# Interface replacements in a minibinder against a flavodoxin domain-containing protein

The target is a flavodoxin domain-containing protein from unclassified Oceanispirochaeta.

Target sequence: MEDIGMKTLIVYYSGKGFIKEAAERIQKGLGSSGALLDLGSKSKADLTEYDAVVLCGAFRAGSQPRKIKTFAKKNSKQLLTKKIAFVLGGLGVEQEEYKLPFEKNFAEDLRSHALLSVHAGGRFIPEDYSGFIRKMMEKINKESGPIHKEQWDNLKPVVEAFS

Starting binder sequence: GPSPFLLEVIQILEDMLASDERKGFSEAEAKTIEEFLKEVKASDDPAGVVRKYTQIMMDEHPGESDLMNIIIDIFNLVLIKVKKETEEERRRQ

Modelled complex:
């Protein structure tokens, strides 16, 4: 009997576009078996239709976005029945040192259940912003340069495991 | 007084609060930024004021809005720049 394929929901919240790009790169790797859910714009998805969920969020001052934490908490029973991965990011939490912030932001049972967690790195560049925030970024980057610490290769294990 | 770099940051913040982008902040968030602007312009230790308000924003407004979280990130970068400027001035003495 041939497999029908794993259906994966890629859930993200991204105010800046970095985590959105990470989620899109995973979706591209999964193709038609992956669907995106932007918690910033979409109202809901029916989790019963998915075999797997990838939770994507960047740390800011050690904290994940409230919408990601609320989604994980409200859906915890269903998530614990599915294949789970975390895609973390942000410059404020170093790749090798994210364990403690991860524990502060997500429940132990969900973290232990997850197949893997990865850190996609981060960036701090004007192109991710608009308006007055972009102006401030351009001023700061003129003095220190843009910050590029994207680790897109870290997404490959997620794509491989959820293919 | 504030360096030319910090004065530009201050001006951009003032322009943002005077614009429609103010609506991206809660009333409490905007008030905190306004208090920062008043204090930093009056201070003989602008780096100290940036450090103080970065901590206030993290303590009182953690994860409350995307825009405030971006401001906190920017303040941490501003702190690094202002500290370098102060050290360079002292070295030239």
């Amino acid at each position: 009997m041939e497999d029908i394929g794993m259906k994966t929901l890629i859930v993200y919240y991204s105010g800046k576009g970095f985590i959105k790009e990470a989620a899109e790169r995973i979706q591209k790797g999964l193709g038609s078996s992956g669907a995106l859910l932007d918690l910033g714009s979409k109202s809901k998805a029916d989790l019963t239709e998915y075999d797997a969920v990838v939770l994507c969020g960047a740390f800011r001052a050690g904290s994940q976005p409230r919408k990601i934490k609320t989604f994980a908490k409200k859906n915890s029973k269903q998530l614990l029945t599915k294949k789970i991965a975390f895609v973390l990011g942000g410059l404020g939490v170093e790749q090798e040192e994210y364990k403690l912030p991860f524990e502060k932001n997500f429940a132990e049972d969900l973290r232990s259940h997850a197949l893997l967690s990865v850190h996609a790195g981060g960036r701090f560049i004007p192109e991710d912003y608009s308006g007055f925030i972009r102006k401030m970024m351009e001023k700061i980057n003129k003095e220190s340069g843009p910050i590029h610490k994207e680790q897109w290769d870290n997404l490959k294990p997620v794509v491989e495991a959820f293919s | 007084g504030p360096s030319p770099f910090l004065l530009e940051v201050i001006q951009i913040l003032e322009d943002m609060l005077a614009s429609d982008e103010r609506k991206g902040f809660s009333e409490a968030e905007a008030k905190t930024i306004e208090e920062f602007l008043k204090e930093v312009k009056a201070s003989d230790d602008p780096a100290g004021v940036v450090r103080k308000y970065t901590q206030i924003m993290m303590d009182e407004h953690p994860g409350e809005s995307d825009l405030m979280n971006i401001i906190i990130d920017i303040f941490n970068l501003v702190l690094i720049k202002v500290k370098k400027e102060t050290e360079e001035e002292r070295r030239r003495q």

All structures and outcomes here come from computational prediction, and none has been confirmed by experiment.

1. What does D66Q, in the binder's fifth helix, do to the starting design? Prediction: Computed binding is essentially unchanged. Binder Asp66 rests against target Tyr13 and hydrogen bonds to it, whereas the longer, neutral glutamine finds no lasting partner. The Tyr13 contact seems dispensable, or else new contacts elsewhere make up for it. The starting design is retained.

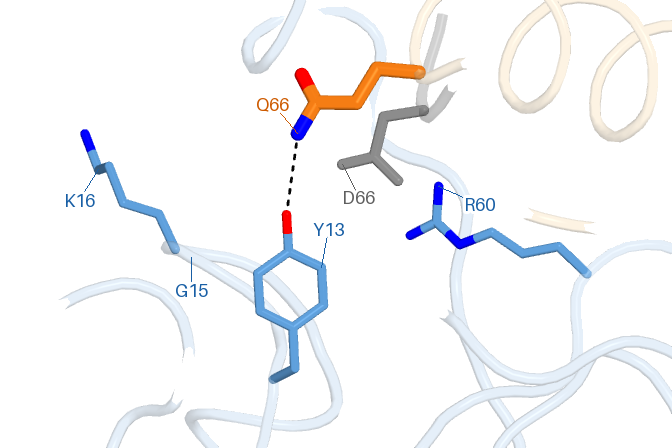
D66Q with target Tyr13, Gly15, Lys16 and Arg60, showing the old side chain in gray, the new one in orange and target residues in blue. Only one of the repeated predictions is pictured each time, with dashes for its possible hydrogen bonds; the text follows the consensus of the predictions, so the two can differ.

2. How does K81Q, farther along the same helix, compare with the start? Prediction: The variant is a better predicted binder. Binder Lys81 forms a salt bridge with target Glu143, and glutamine stays against that residue without the charge pairing. Binder Val9, Glu21 and Phe25 gain contacts with target Met136, Gly131 and Phe132, respectively, while binder Asp15 and Ser19 leave Phe132. Exposed salt bridges often contribute little, so this repacking may outweigh the loss. K81Q is carried forward.

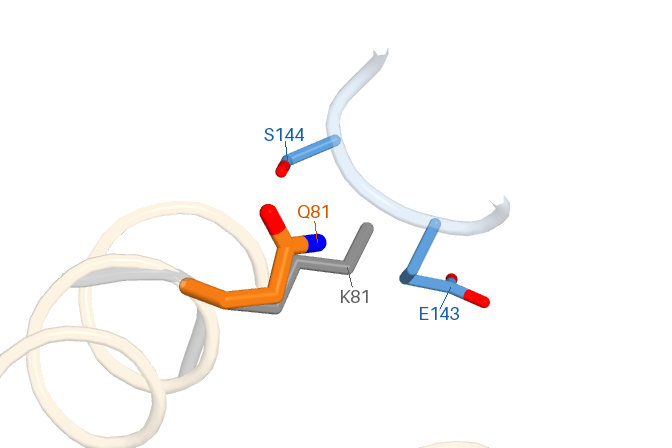
K81Q with target Glu143 and Ser144, the old binder superimposed on the new pose.

3. What follows from adding E8Q in the first helix? Prediction: The calculation disfavors it. Binder Glu8 pairs with the positive charge of target Lys139, but glutamine lies against target Glu143 instead. The binder shifts, separating its Phe5 from target Lys139 and its Ile12 from target Phe132. This salt bridge plausibly helps position the first helix, and Glu8 stays.

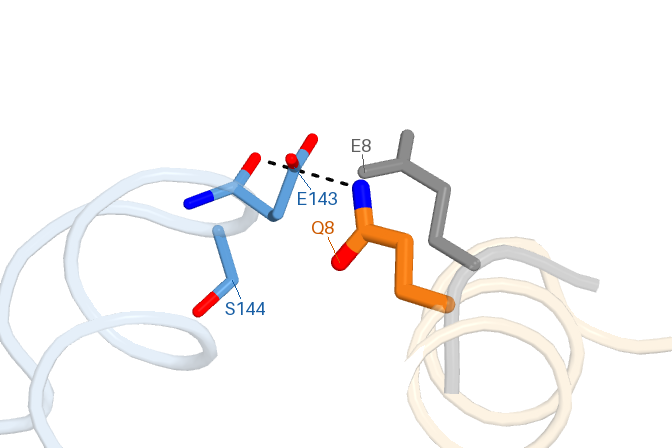
E8Q with target Glu143 and Ser144, the old binder superimposed on the new pose.

4. How does I12L, also in the first helix, fare? Prediction: It is computed to be about neutral. Both isomers touch target Phe132, Lys135 and Met136, although the binder moves and trades some surrounding contacts. Hydrophobic bulk may matter more here than where the side chain branches. The best design so far keeps Ile12.

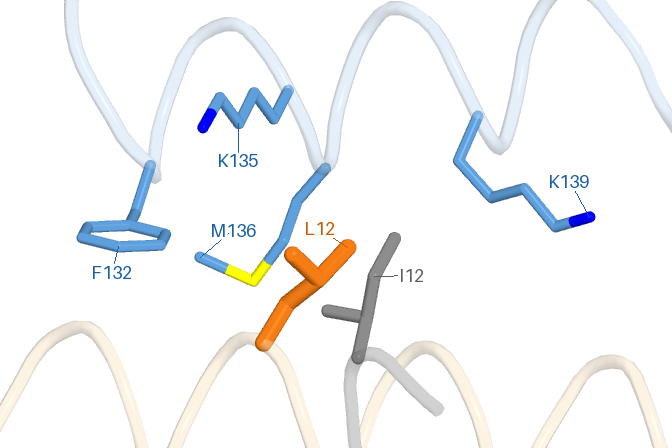
I12L with target Phe132, Lys135, Met136 and Lys139.

5. What is the effect of I71L+I74V in the fifth helix? Prediction: Predicted binding is stronger. Binder Ile71 touches target Phe132 and Ile133, and binder Ile74 touches target Ile133, Met136 and Met137. Their replacements both settle on Met136, while binder Leu77 and Ile80 reach target Leu91 and His148, respectively. A reshaped side chain beside a smaller one may seat the helix better on this hydrophobic surface, though neither can be credited alone. Both are carried forward.

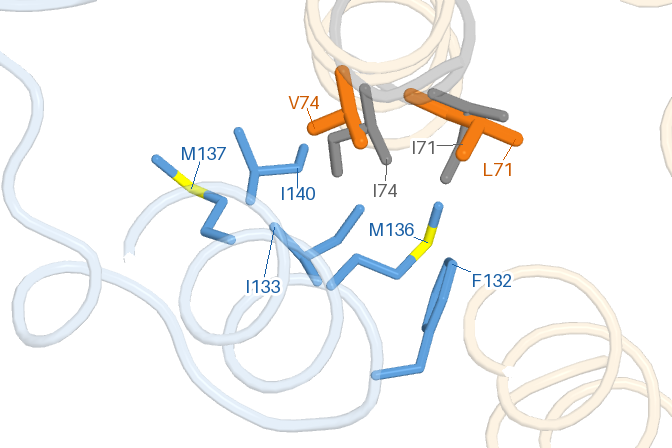
I71L+I74V with target Phe132, Ile133, Met136, Met137 and Ile140.

6. What happens when E8D shortens an acidic side chain in the first helix? Prediction: This variant is a poorer predicted binder. Aspartate preserves glutamate's salt bridge to target Lys139, so the local contacts do not explain the result. The contacts lost are on another helix, where binder Leu77 and Ile80 part from target His148. Glu8 is retained.

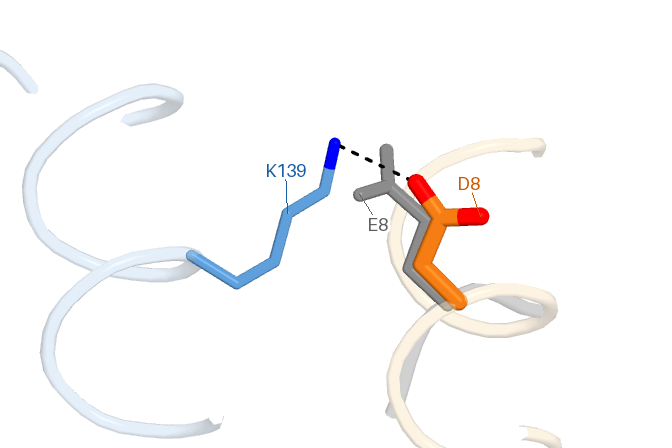
E8D with target Lys139.

7. How does the design respond to N76K in the fifth helix? Prediction: The replacement is favored by the calculation. Binder Asn76 lies against target Gly92, while lysine has no persistent target contact. Elsewhere, binder Ile12 reaches target Lys139, and binder Asp66 meets target Pro65 and hydrogen bonds to the backbone of target Arg66. Contacts with target Leu91, Glu94 and His148 are lost. Any benefit is probably indirect, through a change in how the helix sits. N76K joins the best design so far.

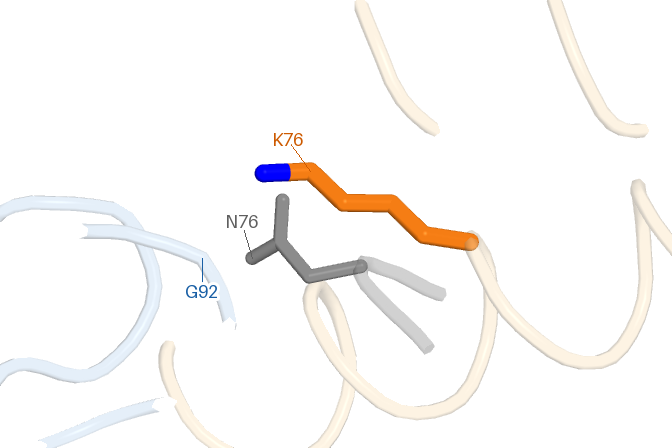
N76K with target Gly92.

8. What does the charge reversal K83E do, later in that helix? Prediction: Modelled binding stays about level. Neither side chain engages the target consistently, which probably explains the tolerance for either charge. Binder Leu77 picks up target Ile147 without evident benefit, and the binder keeps Lys83.

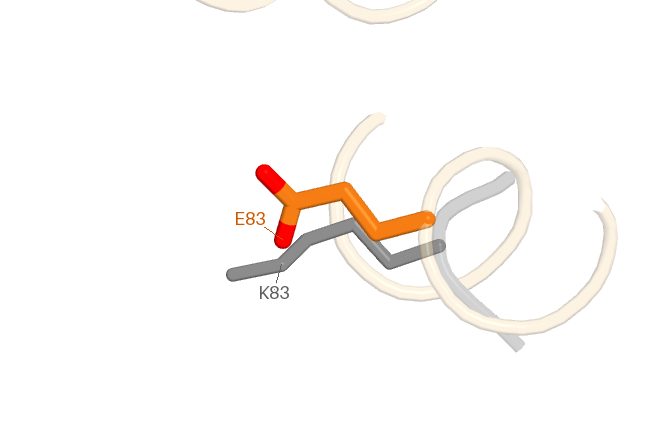
K83E, with no target residue near enough to be drawn.

9. How does F5Q, early in the first helix, affect the design? Prediction: Predicted binding is far weaker. The ring of binder Phe5 lies against target Lys139, Ile140 and Glu143, but with glutamine the binder cannot be placed reliably. The ring likely anchors this end of the helix by covering Ile140 and the nonpolar stems of its charged neighbors, a role poorly suited to a polar amide. Phe5 stays.

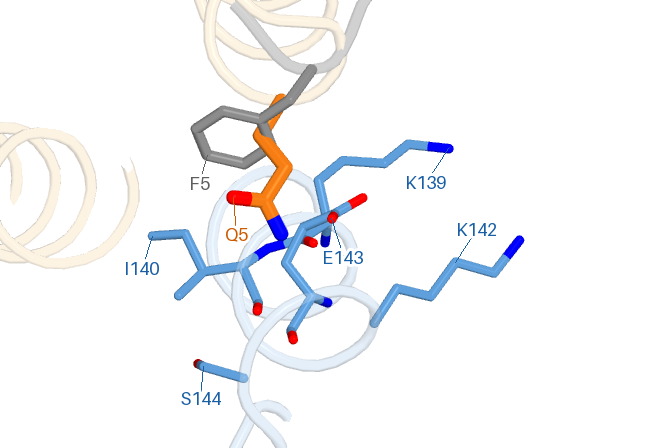
F5Q superimposed on the earlier design's pose, with target Lys139, Ile140, Lys142, Glu143 and Ser144.

10. What comes of L13M in the first helix? Prediction: The calculation finds little difference. Binder Leu13 touches target Phe132 and Met136, and methionine keeps only the latter. A flexible hydrophobic side chain of similar size appears adequate, but it offers no advantage and is not adopted.

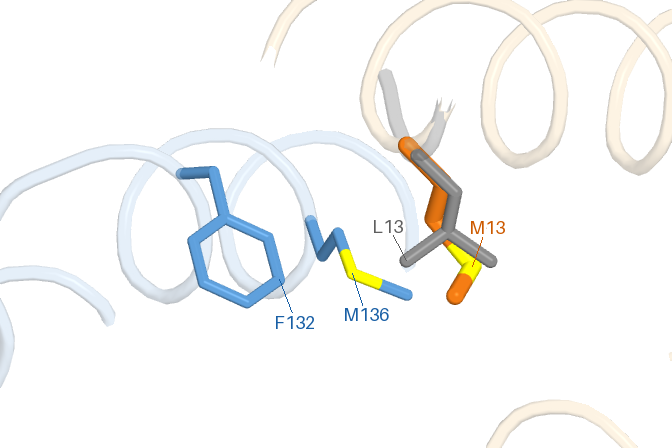
L13M with target Phe132 and Met136.

11. How does D73T, midway along the fifth helix, compare? Prediction: It is computed to be unfavorable. Binder Asp73 contacts target Arg60 and Phe124 and hydrogen bonds to the backbone of target Ala61. Threonine retains only Phe124. A carboxylate seems better suited to accepting a backbone hydrogen bond beside a positively charged arginine, and Asp73 remains.

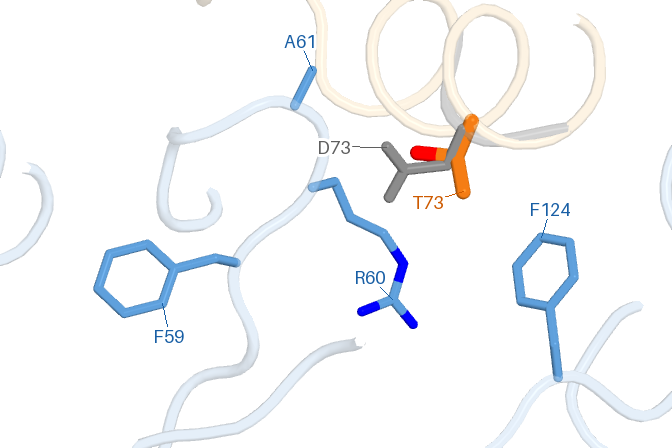
D73T with target Phe59, Arg60, Ala61 and Phe124.

12. What happens when L77F puts an aromatic ring one turn farther along? Prediction: The result is a poorer predicted binder. Binder Leu77 fits against target Phe124, Met137 and Ile140, while phenylalanine gives up Met137 and adds target Leu91 and Ile147. Meanwhile, binder Asp66 loses target Pro65 and Arg66, and binder Ile12 loses target Lys139. The larger ring may gain local packing at the expense of the fit elsewhere. Leu77 is kept.

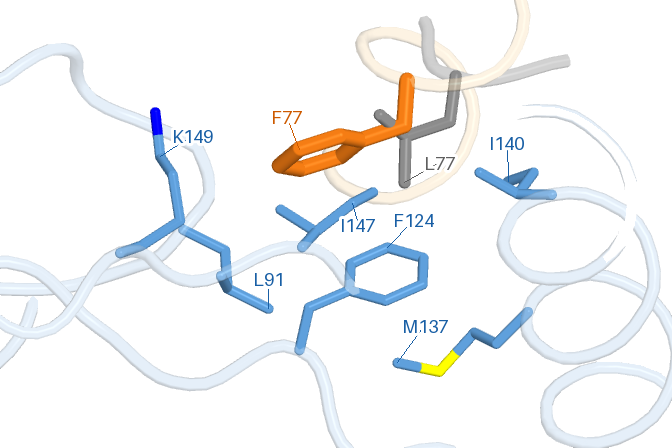
L77F with target Leu91, Phe124, Met137, Ile140, Ile147 and Lys149.

13. What is the outcome of F5Q+I72M, in the first and fifth helices? Prediction: The pair is strongly disfavored by the calculation. Beforehand, binder Phe5 covers target Lys139, Ile140 and Glu143, and binder Ile72 touches target Ala61. Afterward, the model gives no dependable arrangement of the complex. F5Q does this alone, so the variant says little about I72M except that it provides no rescue. Neither replacement is kept.

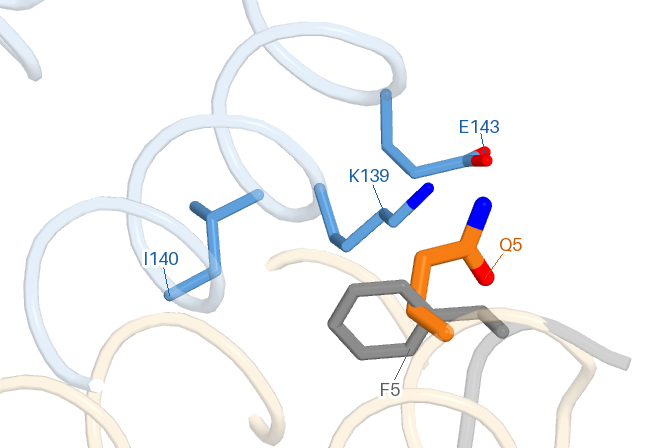
F5Q superimposed on the earlier design's pose, with target Lys139, Ile140 and Glu143.

14. How does P62A, in the loop before the fifth helix, fare? Prediction: It is computed to be favorable. Binder Pro62 has no stable contact with the target, and alanine only grazes target Ala61. However, binder Met58 in the fourth helix now meets Ala61 as well. Removing proline's backbone constraint may let this region settle against the target loop. P62A is carried forward.

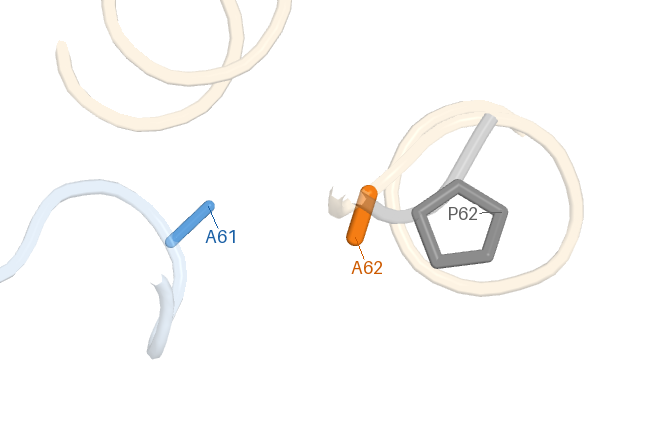
P62A with target Ala61.

15. What does E8D do now that N76K and P62A are present? Prediction: Predicted binding is about the same. Aspartate again maintains the salt bridge to target Lys139, this time with no contacts lost elsewhere. Comparison with variant 6 suggests that the cost of the shorter acid depends on the rest of the binder. The best design so far keeps Glu8.

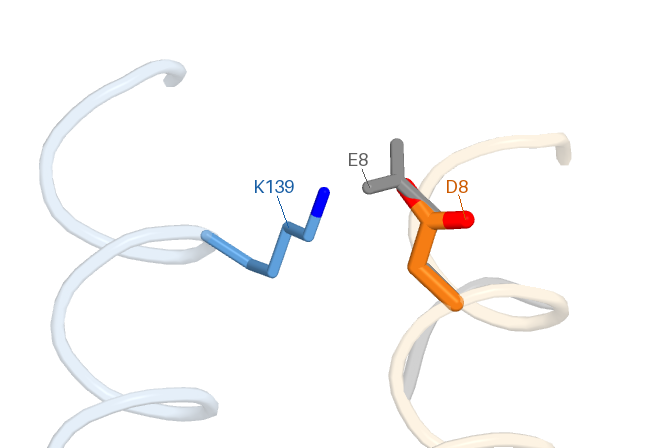
E8D with target Lys139.

16. What is the effect of N69T, early in the fifth helix? Prediction: The variant is a much poorer predicted binder. Binder Asn69 lies against target Arg60 and Ala61, whereas threonine reaches only Arg60. Binder Met58 also loses Ala61, and binder Asp66 loses both target Pro65 and its hydrogen bond to target Arg66. Threonine branches close to the backbone and may disturb the fit along this whole target loop. Asn69 stays.

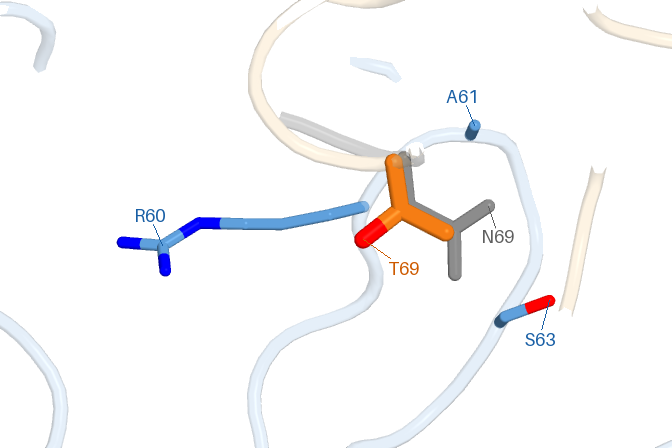
N69T with target Arg60, Ala61 and Ser63.

17. How does E64Y+L77F, pairing a loop replacement with one in the fifth helix, compare? Prediction: The calculation disfavors it. Binder Glu64 makes a backbone hydrogen bond with target Arg66, while tyrosine holds no regular contact. Phe77 keeps leucine's contacts with target Phe124, Ile140 and Ile147 and adds target Leu91 and Lys149. Binder Lys76 gains a hydrogen bond to the backbone of target Gly92, but binder Asp66 and Ile12 suffer the same losses as in variant 12. L77F may therefore account for the result, though the effect of E64Y is not isolated. Neither is adopted.

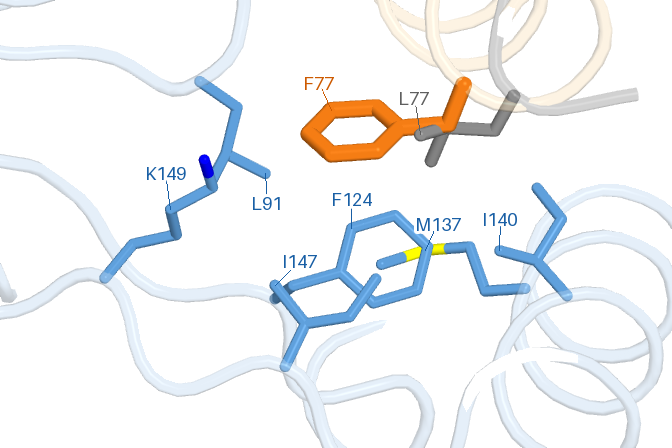
L77F with target Leu91, Phe124, Met137, Ile140, Ile147 and Lys149.

The best design overall carries P62A+I71L+I74V+N76K+K81Q. It is a far better predicted binder than the start, and its interface is modelled with confidence.

Final binder sequence: GPSPFLLEVIQILEDMLASDERKGFSEAEAKTIEEFLKEVKASDDPAGVVRKYTQIMMDEHAGESDLMNILIDVFKLVLIQVKKETEEERRRQ

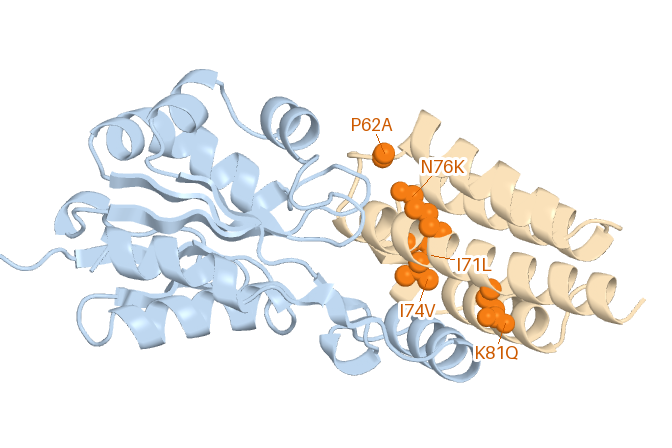
The final complex, with the target pale blue, the binder pale orange and side chains that differ from the start as orange spheres.

The predictions favor a binder that covers target Phe132, Ile133, Met136 and Ile140 with well-fitted hydrophobic side chains. On the binder's first helix, that means phenylalanine at position 5, isoleucine or leucine at 12, and leucine or methionine at 13. On the fifth, it means Leu71 together with Val74, and leucine at 77 against target Phe124, Ile140 and Ile147.

Around this core, the calculations favor an acid at binder position 8 facing target Lys139, with glutamate the safer choice, and glutamine over lysine at 81. Binder Asn69 and Asp73 suit the target loop at Arg60 and Ala61, while binder Ala62 and Lys76 appear to help indirectly. The replacements to avoid are glutamine at 5 or 8, threonine at 69 or 73, and phenylalanine at 77, where extra local contacts come with losses elsewhere and weaker predicted binding.